The starting design is a 63-residue helical minibinder set against a bacterial target, the UPF0102 protein A2278_06070.

Target sequence: MPDTRGVGGLGEKIASDFLKKSGYRVIEKNFRSRYGEIDIIALDGQDIVFVEVKLRNNLSFGSGREAVSPAKQLRIIKSAVDYIKKKSLEGRNVRFDVIEVCGRRDTVEHIKSAFGSSRLYTL

Starting binder: SDIRQRAYDVIDRLLSDEPFDREEVREVMRELERMARIDPAHATAYSMLLQVAQDEYERVLRQ

A model of the two together, with the target as the first chain:
């Protein structure tokens, strides 16, 4: 995977700016737990959205939904549970999204409910 | 009492490496599995919490 200085940080900034322009309130970036990181945590109204940012050189069919491995999904879920408990946010609806950023084209694809249920649910 | 609240409490102890009751952890995991079957409206939450509890319990027991 081609990696230049700050590529991960640039992708996260692009994703964060996209979310803000889309009406989300970004409340955390690079949240770290013992199990891993959550790239962005945002509010969509009252809903808590945990966002994984994926960098791609080109967009392709099939999107990045399946690119988040089951092991990575579990680490994100563990980190989300930790965050919810720490912030006493039990009872809020949650969602797990992926934002794909193509650095060469500055394009963004927002994949809502990339894993978990597409229905509203609390965790 | 809500099984999800019990699950959060058990998971928090496992994540924090605090003392825990093995039988309580197993009971919570059994109940999460049962609730996922009989309460499909919340099955996603039960299944996610169950995955976390199972993985952390296995990790702690391997230590």
């Amino acid at each position: 995977m081609p990696d230049t200085r700050g590529v991960g940080g640039l992708g996260e900034k692009i994703a964060s700016d996209f979310l803000k322009k889309s009406g989300y309130r970004v409340i955390e970036k690079n949240f770290r737990s013992r199990y891993g990181e959550i790239d962005i945590i945002a509010l969509d109204g009252q809903d808590i959205v945990f966002v994984e940012v994926k960098l791609r050189n080109n967009l392709s069919f099939g999107s990045g939904r399946e690119a988040v491995s089951p092991a990575k999904q579990l680490r994100i879920i563990k980190s989300a549970v930790d965050y919810i408990k720490k912030k006493s946010l039990e009872g809020r609806n949650v969602r797990f999204d992926v934002i794909e950023v193509c650095g060469r084209r500055d394009t963004v694809e927002h994949i809502k409910s990339a894993f978990g249920s597409s229905r509203l649910y609390t965790l | 009492s809500d099984i999800r609240q019990r699950a959060y409490d058990v998971i928090d102890r496992l994540l924090s490496d605090e003392p825990f009751d093995r039988e309580e952890v197993r009971e919570v995991m059994r109940e999460l599995e049962r609730m996922a079957r009989i309460d499909p409206a919340h099955a996603t939450a039960y299944s996610m919490l169950l995955q976390v509890a199972q993985d952390e319990y296995e990790r702690v027991l391997r230590q």

The binder presents helices 1 and 3 to the target. Helix 1 reaches from the target's Arg34–Tyr35 loop to its C-terminal tail, while helix 3 lies against the target helix bearing Leu74, Ile77 and Lys78. All structures and outcomes here come from modelling, and none has been checked by experiment. Each mutant is compared with the reference, the best design so far, which is initially this one.

## Mutant 1: Q51N+R59Q

The binder's Gln51 and Arg59, on helix 3, only graze target Leu74 and Tyr35, respectively. With both swapped, predicted affinity is much lower. No reliable pose emerges, and such light contacts do not explain so large a loss.

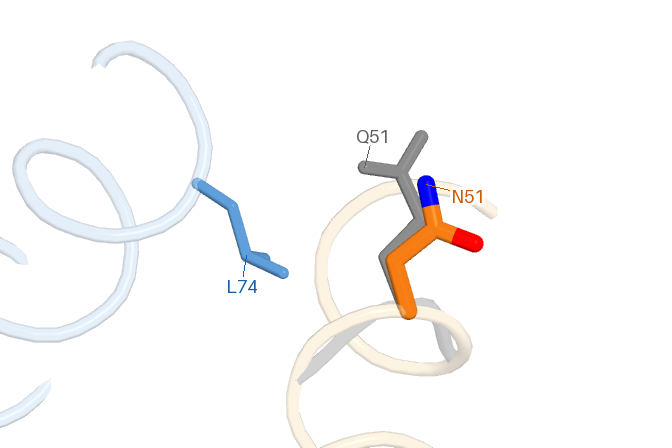
Q51N laid onto the reference pose near target Leu74, with the old side chain gray, the new one orange and target residues blue. In every panel, a dashed line is a polar contact in that particular model; a bond that most other predictions lack is treated as absent in the text.

## Mutant 2: V52M

Binder Val52, on helix 3, rests against target Lys78. The mutant is predicted to bind more weakly. Met52 meets target Pro70 and Leu74 in a different pose, suggesting that the longer side chain does not fit where valine sits.

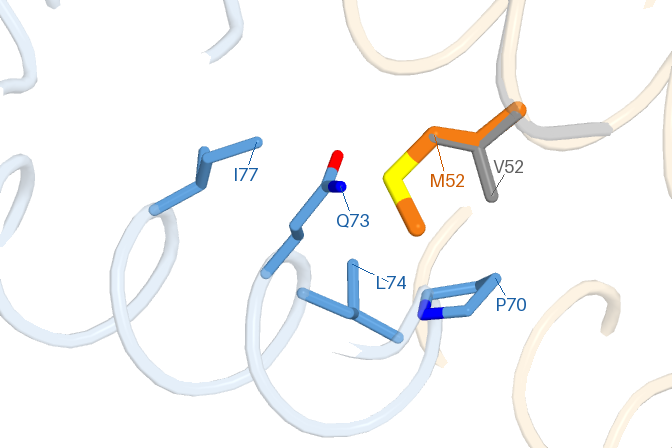
V52M with target Pro70, Gln73, Leu74 and Ile77, the old binder laid onto the new pose.

## Mutant 3: Y8A+I11L

On helix 1, binder Tyr8 covers target Val81, Ile84, Lys85 and Leu123 and hydrogen-bonds to the Leu123 backbone; binder Ile11 just brushes Val81. This is expected to be a far weaker binder. It has no dependable pose. Removing the broad ring is a plausible cause, though the swaps cannot be separated.

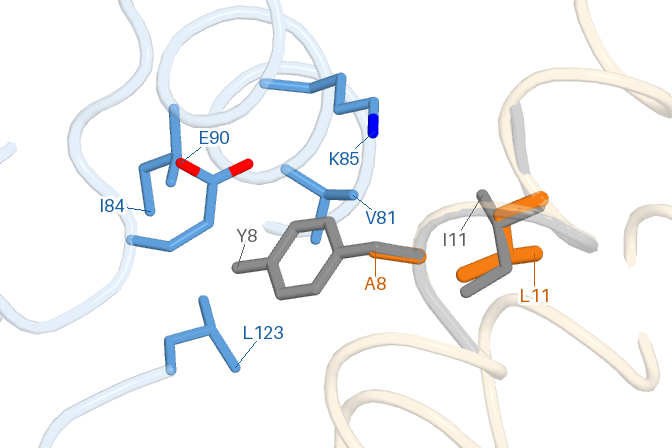
Y8A+I11L on the reference pose, with target Val81, Ile84, Lys85 and Leu123.

## Mutant 4: Y8F+L15K

Binder Tyr8 loses the hydroxyl available for bonding to target Leu123. Binder Leu15, late in helix 1, leans on target Tyr35 and hydrogen-bonds through its backbone to Arg34 and Tyr35. Predicted affinity is essentially unchanged, and the reference stays. The pose differs, however: Phe8 lies on target Lys78 and Val81, and Lys15 hydrogen-bonds to Gln73, so new contacts may offset lost ones.

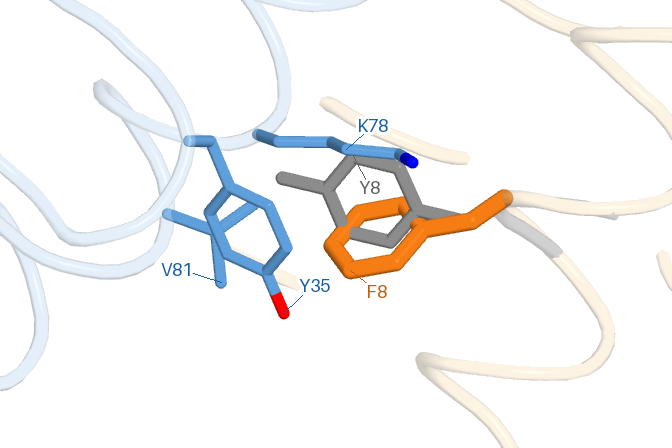
Y8F with target Tyr35, Lys78 and Val81, the old binder laid onto the new pose.

## Mutant 5: L15Y+M48E

Binder Leu15 touches target Tyr35, while Met48 on helix 3 nestles among target Ile77, Phe96, Tyr121 and Leu123. The pair is predicted to bind much worse. The binder cannot be placed with confidence. Burying a carboxylate among hydrophobic groups is probably costly, although Tyr15 may contribute.

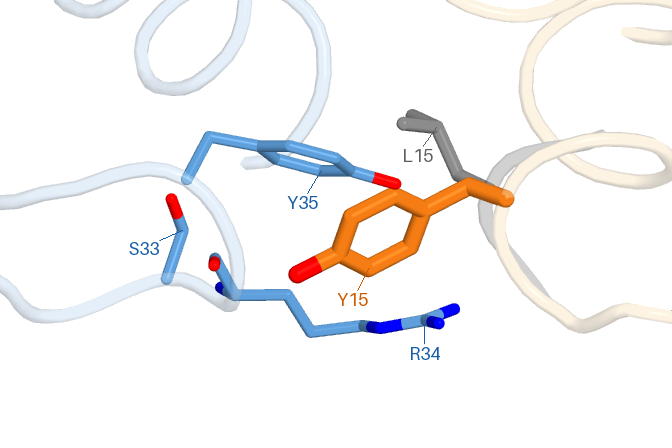
L15Y on the reference pose, beside target Ser33, Arg34 and Tyr35.

## Mutant 6: L49A+D55E

On the binder's helix 3, Leu49 contacts target Leu123, and Asp55 lies against Leu74 and forms a salt bridge with Lys78. Predicted affinity is lower after the swaps. The pose is uncertain. Since glutamate keeps the charge, either its extra length or the lost leucine surface could be responsible.

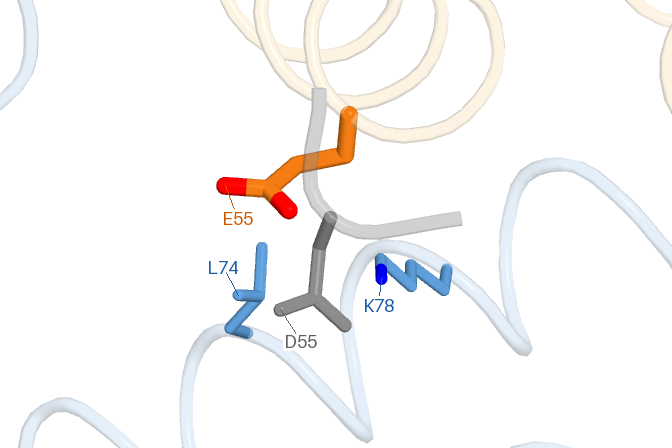
D55E beside target Leu74 and Lys78.

## Mutant 7: T44Y

Binder Thr44, early in helix 3, sits against target Gly116, Ser117 and Tyr121. Tyrosine here is expected to make a weaker binder. Tyr44 keeps only Ser117, and the pose shifts, separating binder Arg4 from target Thr122 and binder Tyr8 from Leu123. The ring may be too bulky for this close approach.

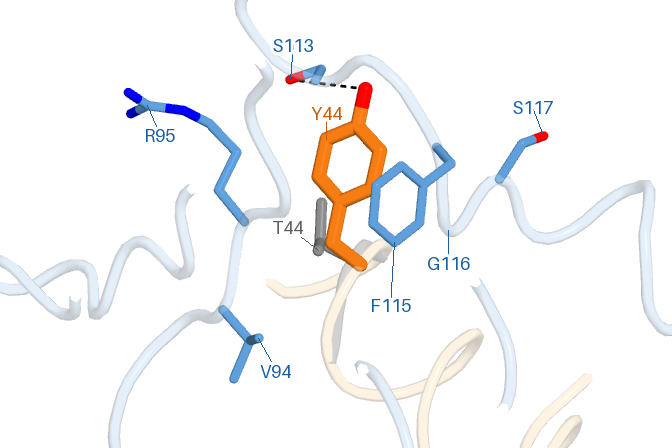
T44Y with target Val94, Arg95, Gly116 and Ser117, the old binder laid onto the new pose.

## Mutant 8: Y8N+L15V

Both swaps fall on binder helix 1, where Tyr8 covers the target's Val81–Ile84 patch and Leu15 meets target Tyr35. The mutant is predicted to bind far more weakly. No convincing pose remains. Both replacements are smaller and asparagine is polar, so lost nonpolar surface is a likely reason.

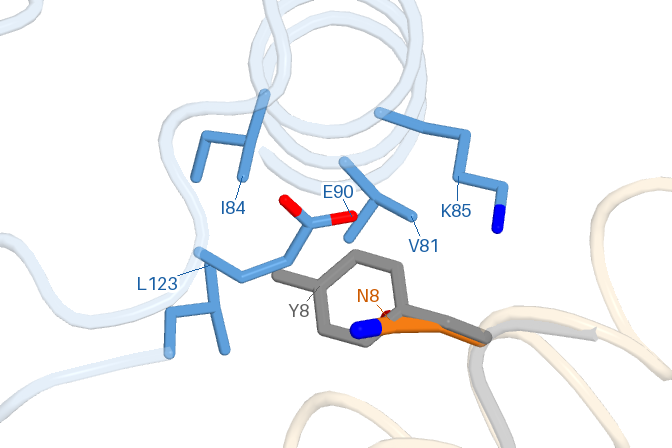
Y8N on the reference pose, with target Val81, Ile84, Lys85 and Leu123.

## Mutant 9: M48L+V52W

Binder Met48 occupies the hydrophobic site around target Ile77 and Phe96, and Val52, a turn along, touches target Lys78. Predicted affinity falls steeply. Without a trustworthy pose, the cause is open: branched leucine may fit less well than flexible methionine, or tryptophan may crowd the target helix.

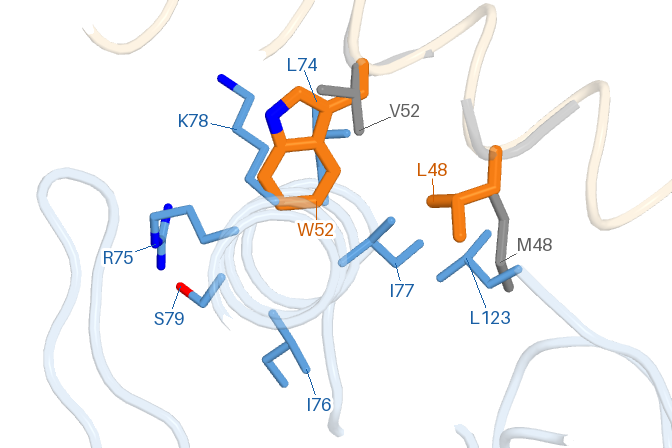
M48L+V52W on the reference pose, with target Leu74, Ile77, Lys78 and Leu123.

## Mutant 10: S16N

Binder Ser16, at the end of helix 1, has only a glancing contact with target Arg34. The mutant is predicted to bind much more tightly and becomes the reference.

Asn16 itself still scarcely reaches Arg34, but the pose shifts. Binder Thr44 gains target Val94 and Phe96, and binder Gln5 gains Glu90, while binder Arg4 and Tyr8 release the tail residues Thr122 and Leu123. Seating helix 3 on a hydrophobic strand may be worth more than holding the tail. The contacts do not reveal how asparagine brings this about.

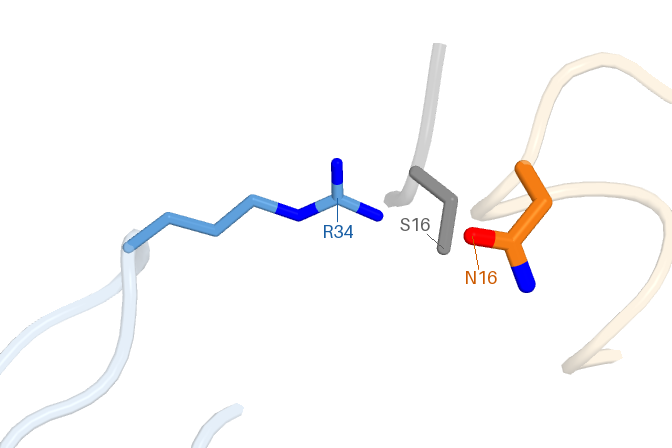
S16N beside target Arg34.

## Mutant 11: Y8I

In the S16N reference, binder Tyr8 lies across target Val81, Ile84 and Glu90. With isoleucine, predicted affinity is far lower. Ile8 touches Lys85 and Glu90 but misses Val81 and Ile84. Hydrophobicity alone seems insufficient; the patch probably needs the reach and flat face of a ring.

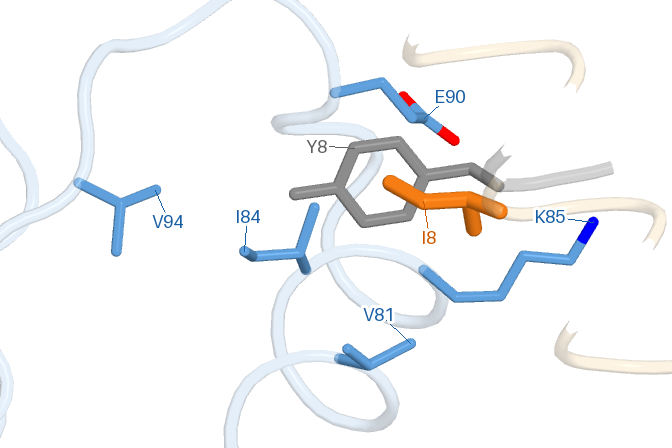
Y8I among target Val81, Ile84, Lys85, Glu90 and Val94.

## Mutant 12: R4Q+Y8N

Binder Arg4 now only skims target Gly91, Arg92 and Asn93, while Tyr8 holds target Val81, Ile84 and Glu90. A much weaker binder is expected. There is no well-defined pose. Given Y8I, losing the ring is the likelier cause, though R4Q is not tested alone.

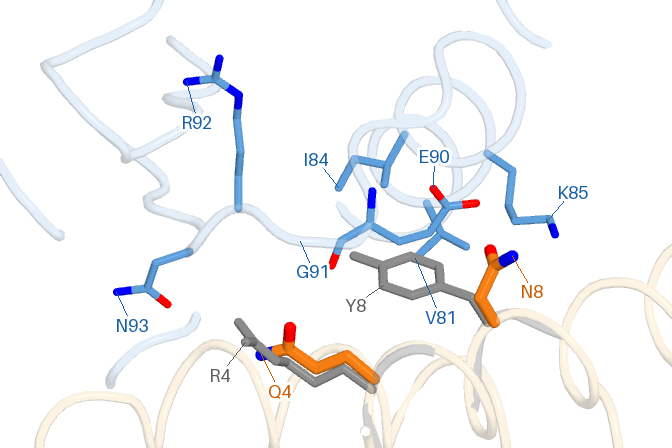
R4Q+Y8N on the reference pose, with target Val81, Ile84, Lys85 and Glu90 through Asn93.

## Mutant 13: L15I+V52Y

Binder Leu15 rests on target Tyr35, with its backbone bonded to Arg34, and binder Val52 contacts Ile77 and Lys78. This combination is predicted to bind worse.

Ile15 keeps the backbone bond but loses Tyr35. Tyr52 leaves Ile77, lies against target Tyr35, Lys78 and Val81, and hydrogen-bonds to Tyr35 and Asp82. Target Lys85 trades its salt bridge from binder Asp9 to Asp12, and binder Tyr8 loses Ile84. The new bonds apparently fail to repay the disturbed packing, and either swap could be responsible.

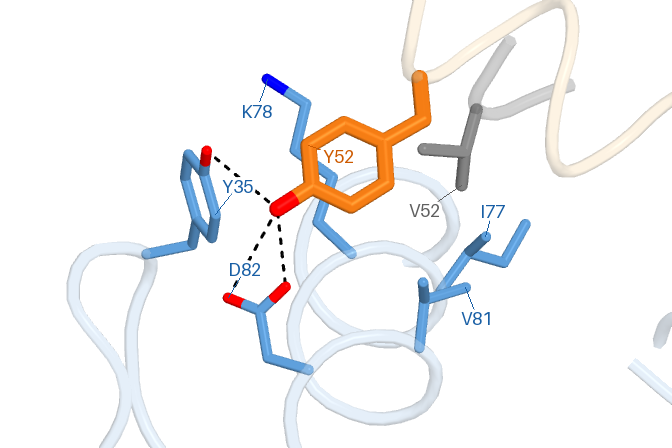
V52Y with target Tyr35, Ile77, Lys78, Val81 and Asp82.

## Mutant 14: I11G+H42E

Binder Ile11 lightly touches target Val81, and His42, in the loop before helix 3, lies against target Asn93. The mutant is predicted to bind far more weakly. Its placement is unreliable. Glycine could destabilize helix 1, or glutamate could suit the Asn93 contact poorly.

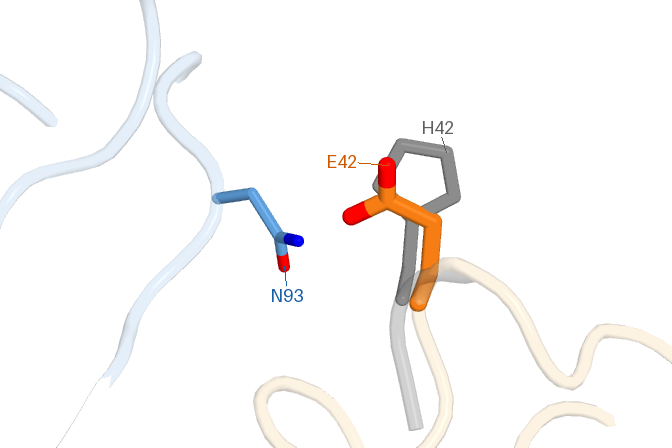
H42E on the reference pose, beside target Asn93.

## Mutant 15: E33K

Binder Glu33, on helix 2, is just within reach of target Leu123. Reversing its charge leaves predicted affinity about the same, and the reference is kept. Lys33 makes no lasting target contact, which probably explains the indifference, although binder Ser47 picks up target Ser117.

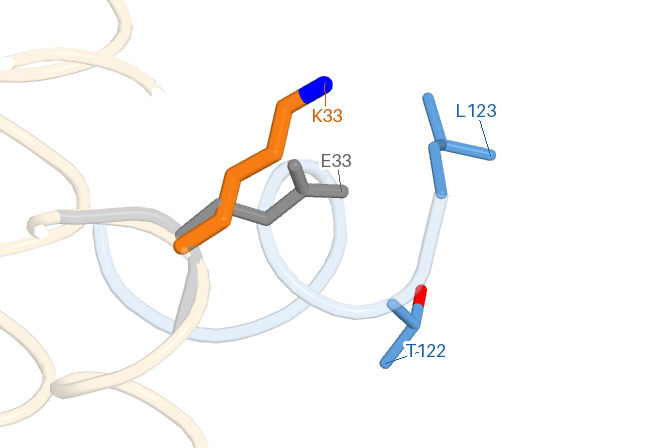
E33K near target Thr122 and Leu123.

## Mutant 16: L15W+E33K

The same swap of peripheral Glu33 accompanies a change at binder Leu15, whose side chain touches target Tyr35. This mutant is expected to be a stronger binder, and both swaps join S16N in the reference.

Trp15 keeps the backbone bond to target Arg34 and spreads across Tyr35, Lys78, Val81 and Asp82, bridging loop and helix. Binder Gln5 and Asp12 lose their packing with target Glu90 and Lys85, respectively. Lys33 still has no steady partner and made little difference alone, so the large indole probably supplies the gain.

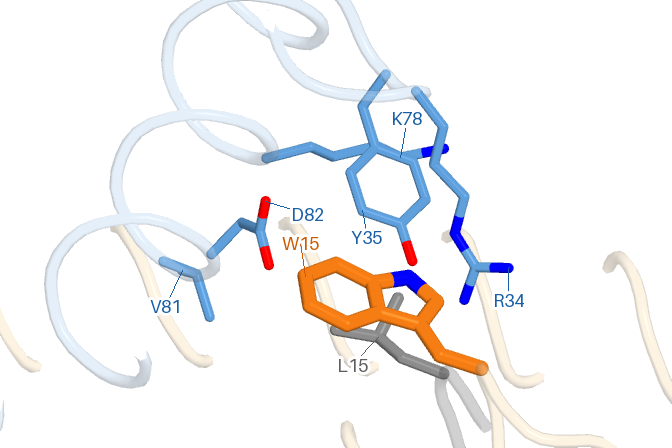
L15W with target Arg34, Tyr35, Lys78, Val81 and Asp82.

## Mutant 17: W15Q

Glutamine replaces binder Trp15, which spans target Tyr35 and the neighbouring helix. Predicted affinity is much lower. Gln15 retains Arg34 and Tyr35, even hydrogen-bonding to the latter, but loses Lys78, Val81 and Asp82. The pose shifts: binder Arg4 and Tyr8 regain the target's tail, and binder Thr44 leaves Val94 and Phe96. This suggests that the indole also helps hold the whole binder in position.

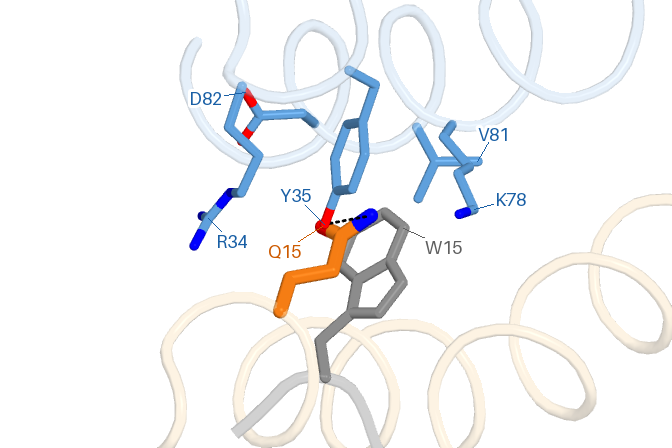
W15Q with target Arg34, Tyr35, Lys78, Val81 and Asp82.

## Mutant 18: Y8F+W15L

Binder Tyr8 contacts target Val81, Ile84, Lys85 and Glu90, and Trp15 links the target's loop and helix. The mutant is predicted to bind much worse. Phe8 loses only Lys85, whereas Leu15 keeps only Tyr35; a new hydrogen bond from binder Asn16 to target Arg34 evidently does not compensate. Losing the indole probably dominates, though the missing hydroxyl may matter too.

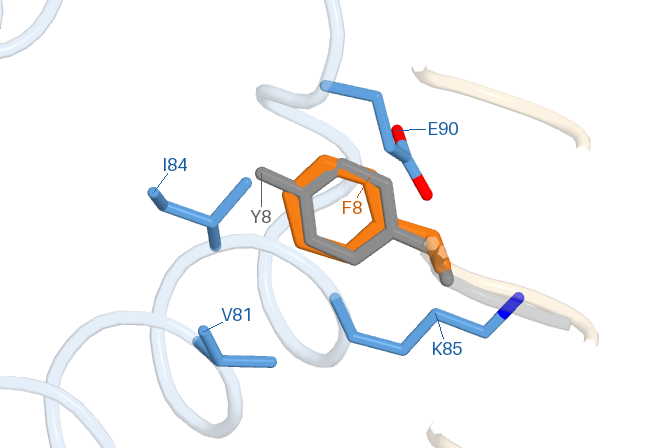
Y8F with target Val81, Ile84, Lys85 and Glu90.

## The final design and what the target wants

The best of the series is mutant 16, which carries L15W+S16N+E33K relative to the start. It is predicted to bind far more tightly than the starting design, with a confidently modelled interface.

Final binder: SDIRQRAYDVIDRLWNDEPFDREEVREVMRELKRMARIDPAHATAYSMLLQVAQDEYERVLRQ

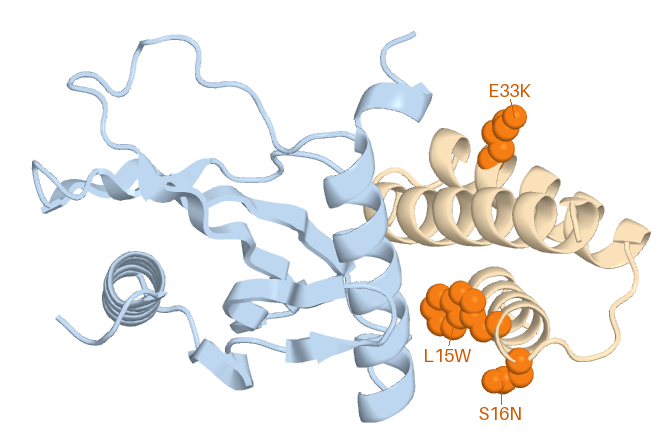
The final complex, with the target pale blue, the binder pale orange and side chains that differ from the start as orange spheres.

The predictions favor aromatic side chains on binder helix 1, on either side of target Val81. Position 8 does well with tyrosine over Val81, Ile84 and Lys85; phenylalanine may be tolerated, but appears only in paired swaps. Position 15 does best with tryptophan reaching from target Tyr35 to the helix. Asparagine is favored over serine at 16, apparently through the overall pose, while 33 accepts either glutamate or lysine.

On helix 3, they favor compact Thr44 against target Val94 and Phe96, flexible, nonpolar Met48 between the target's helix and strand, and small Val52 against Ile77 and Lys78. Binder Asp55 and Glu56 pair with target Lys78. Support for Met48 and these acids is less direct, since none is changed alone.

The predictions argue against nonaromatic residues at 8, shrinking Trp15 and adding bulk at 44 or 52, and more tentatively against charge at 48 or glycine within helix 1. In these models, extra hydrogen bonds do not make up for lost hydrophobic packing.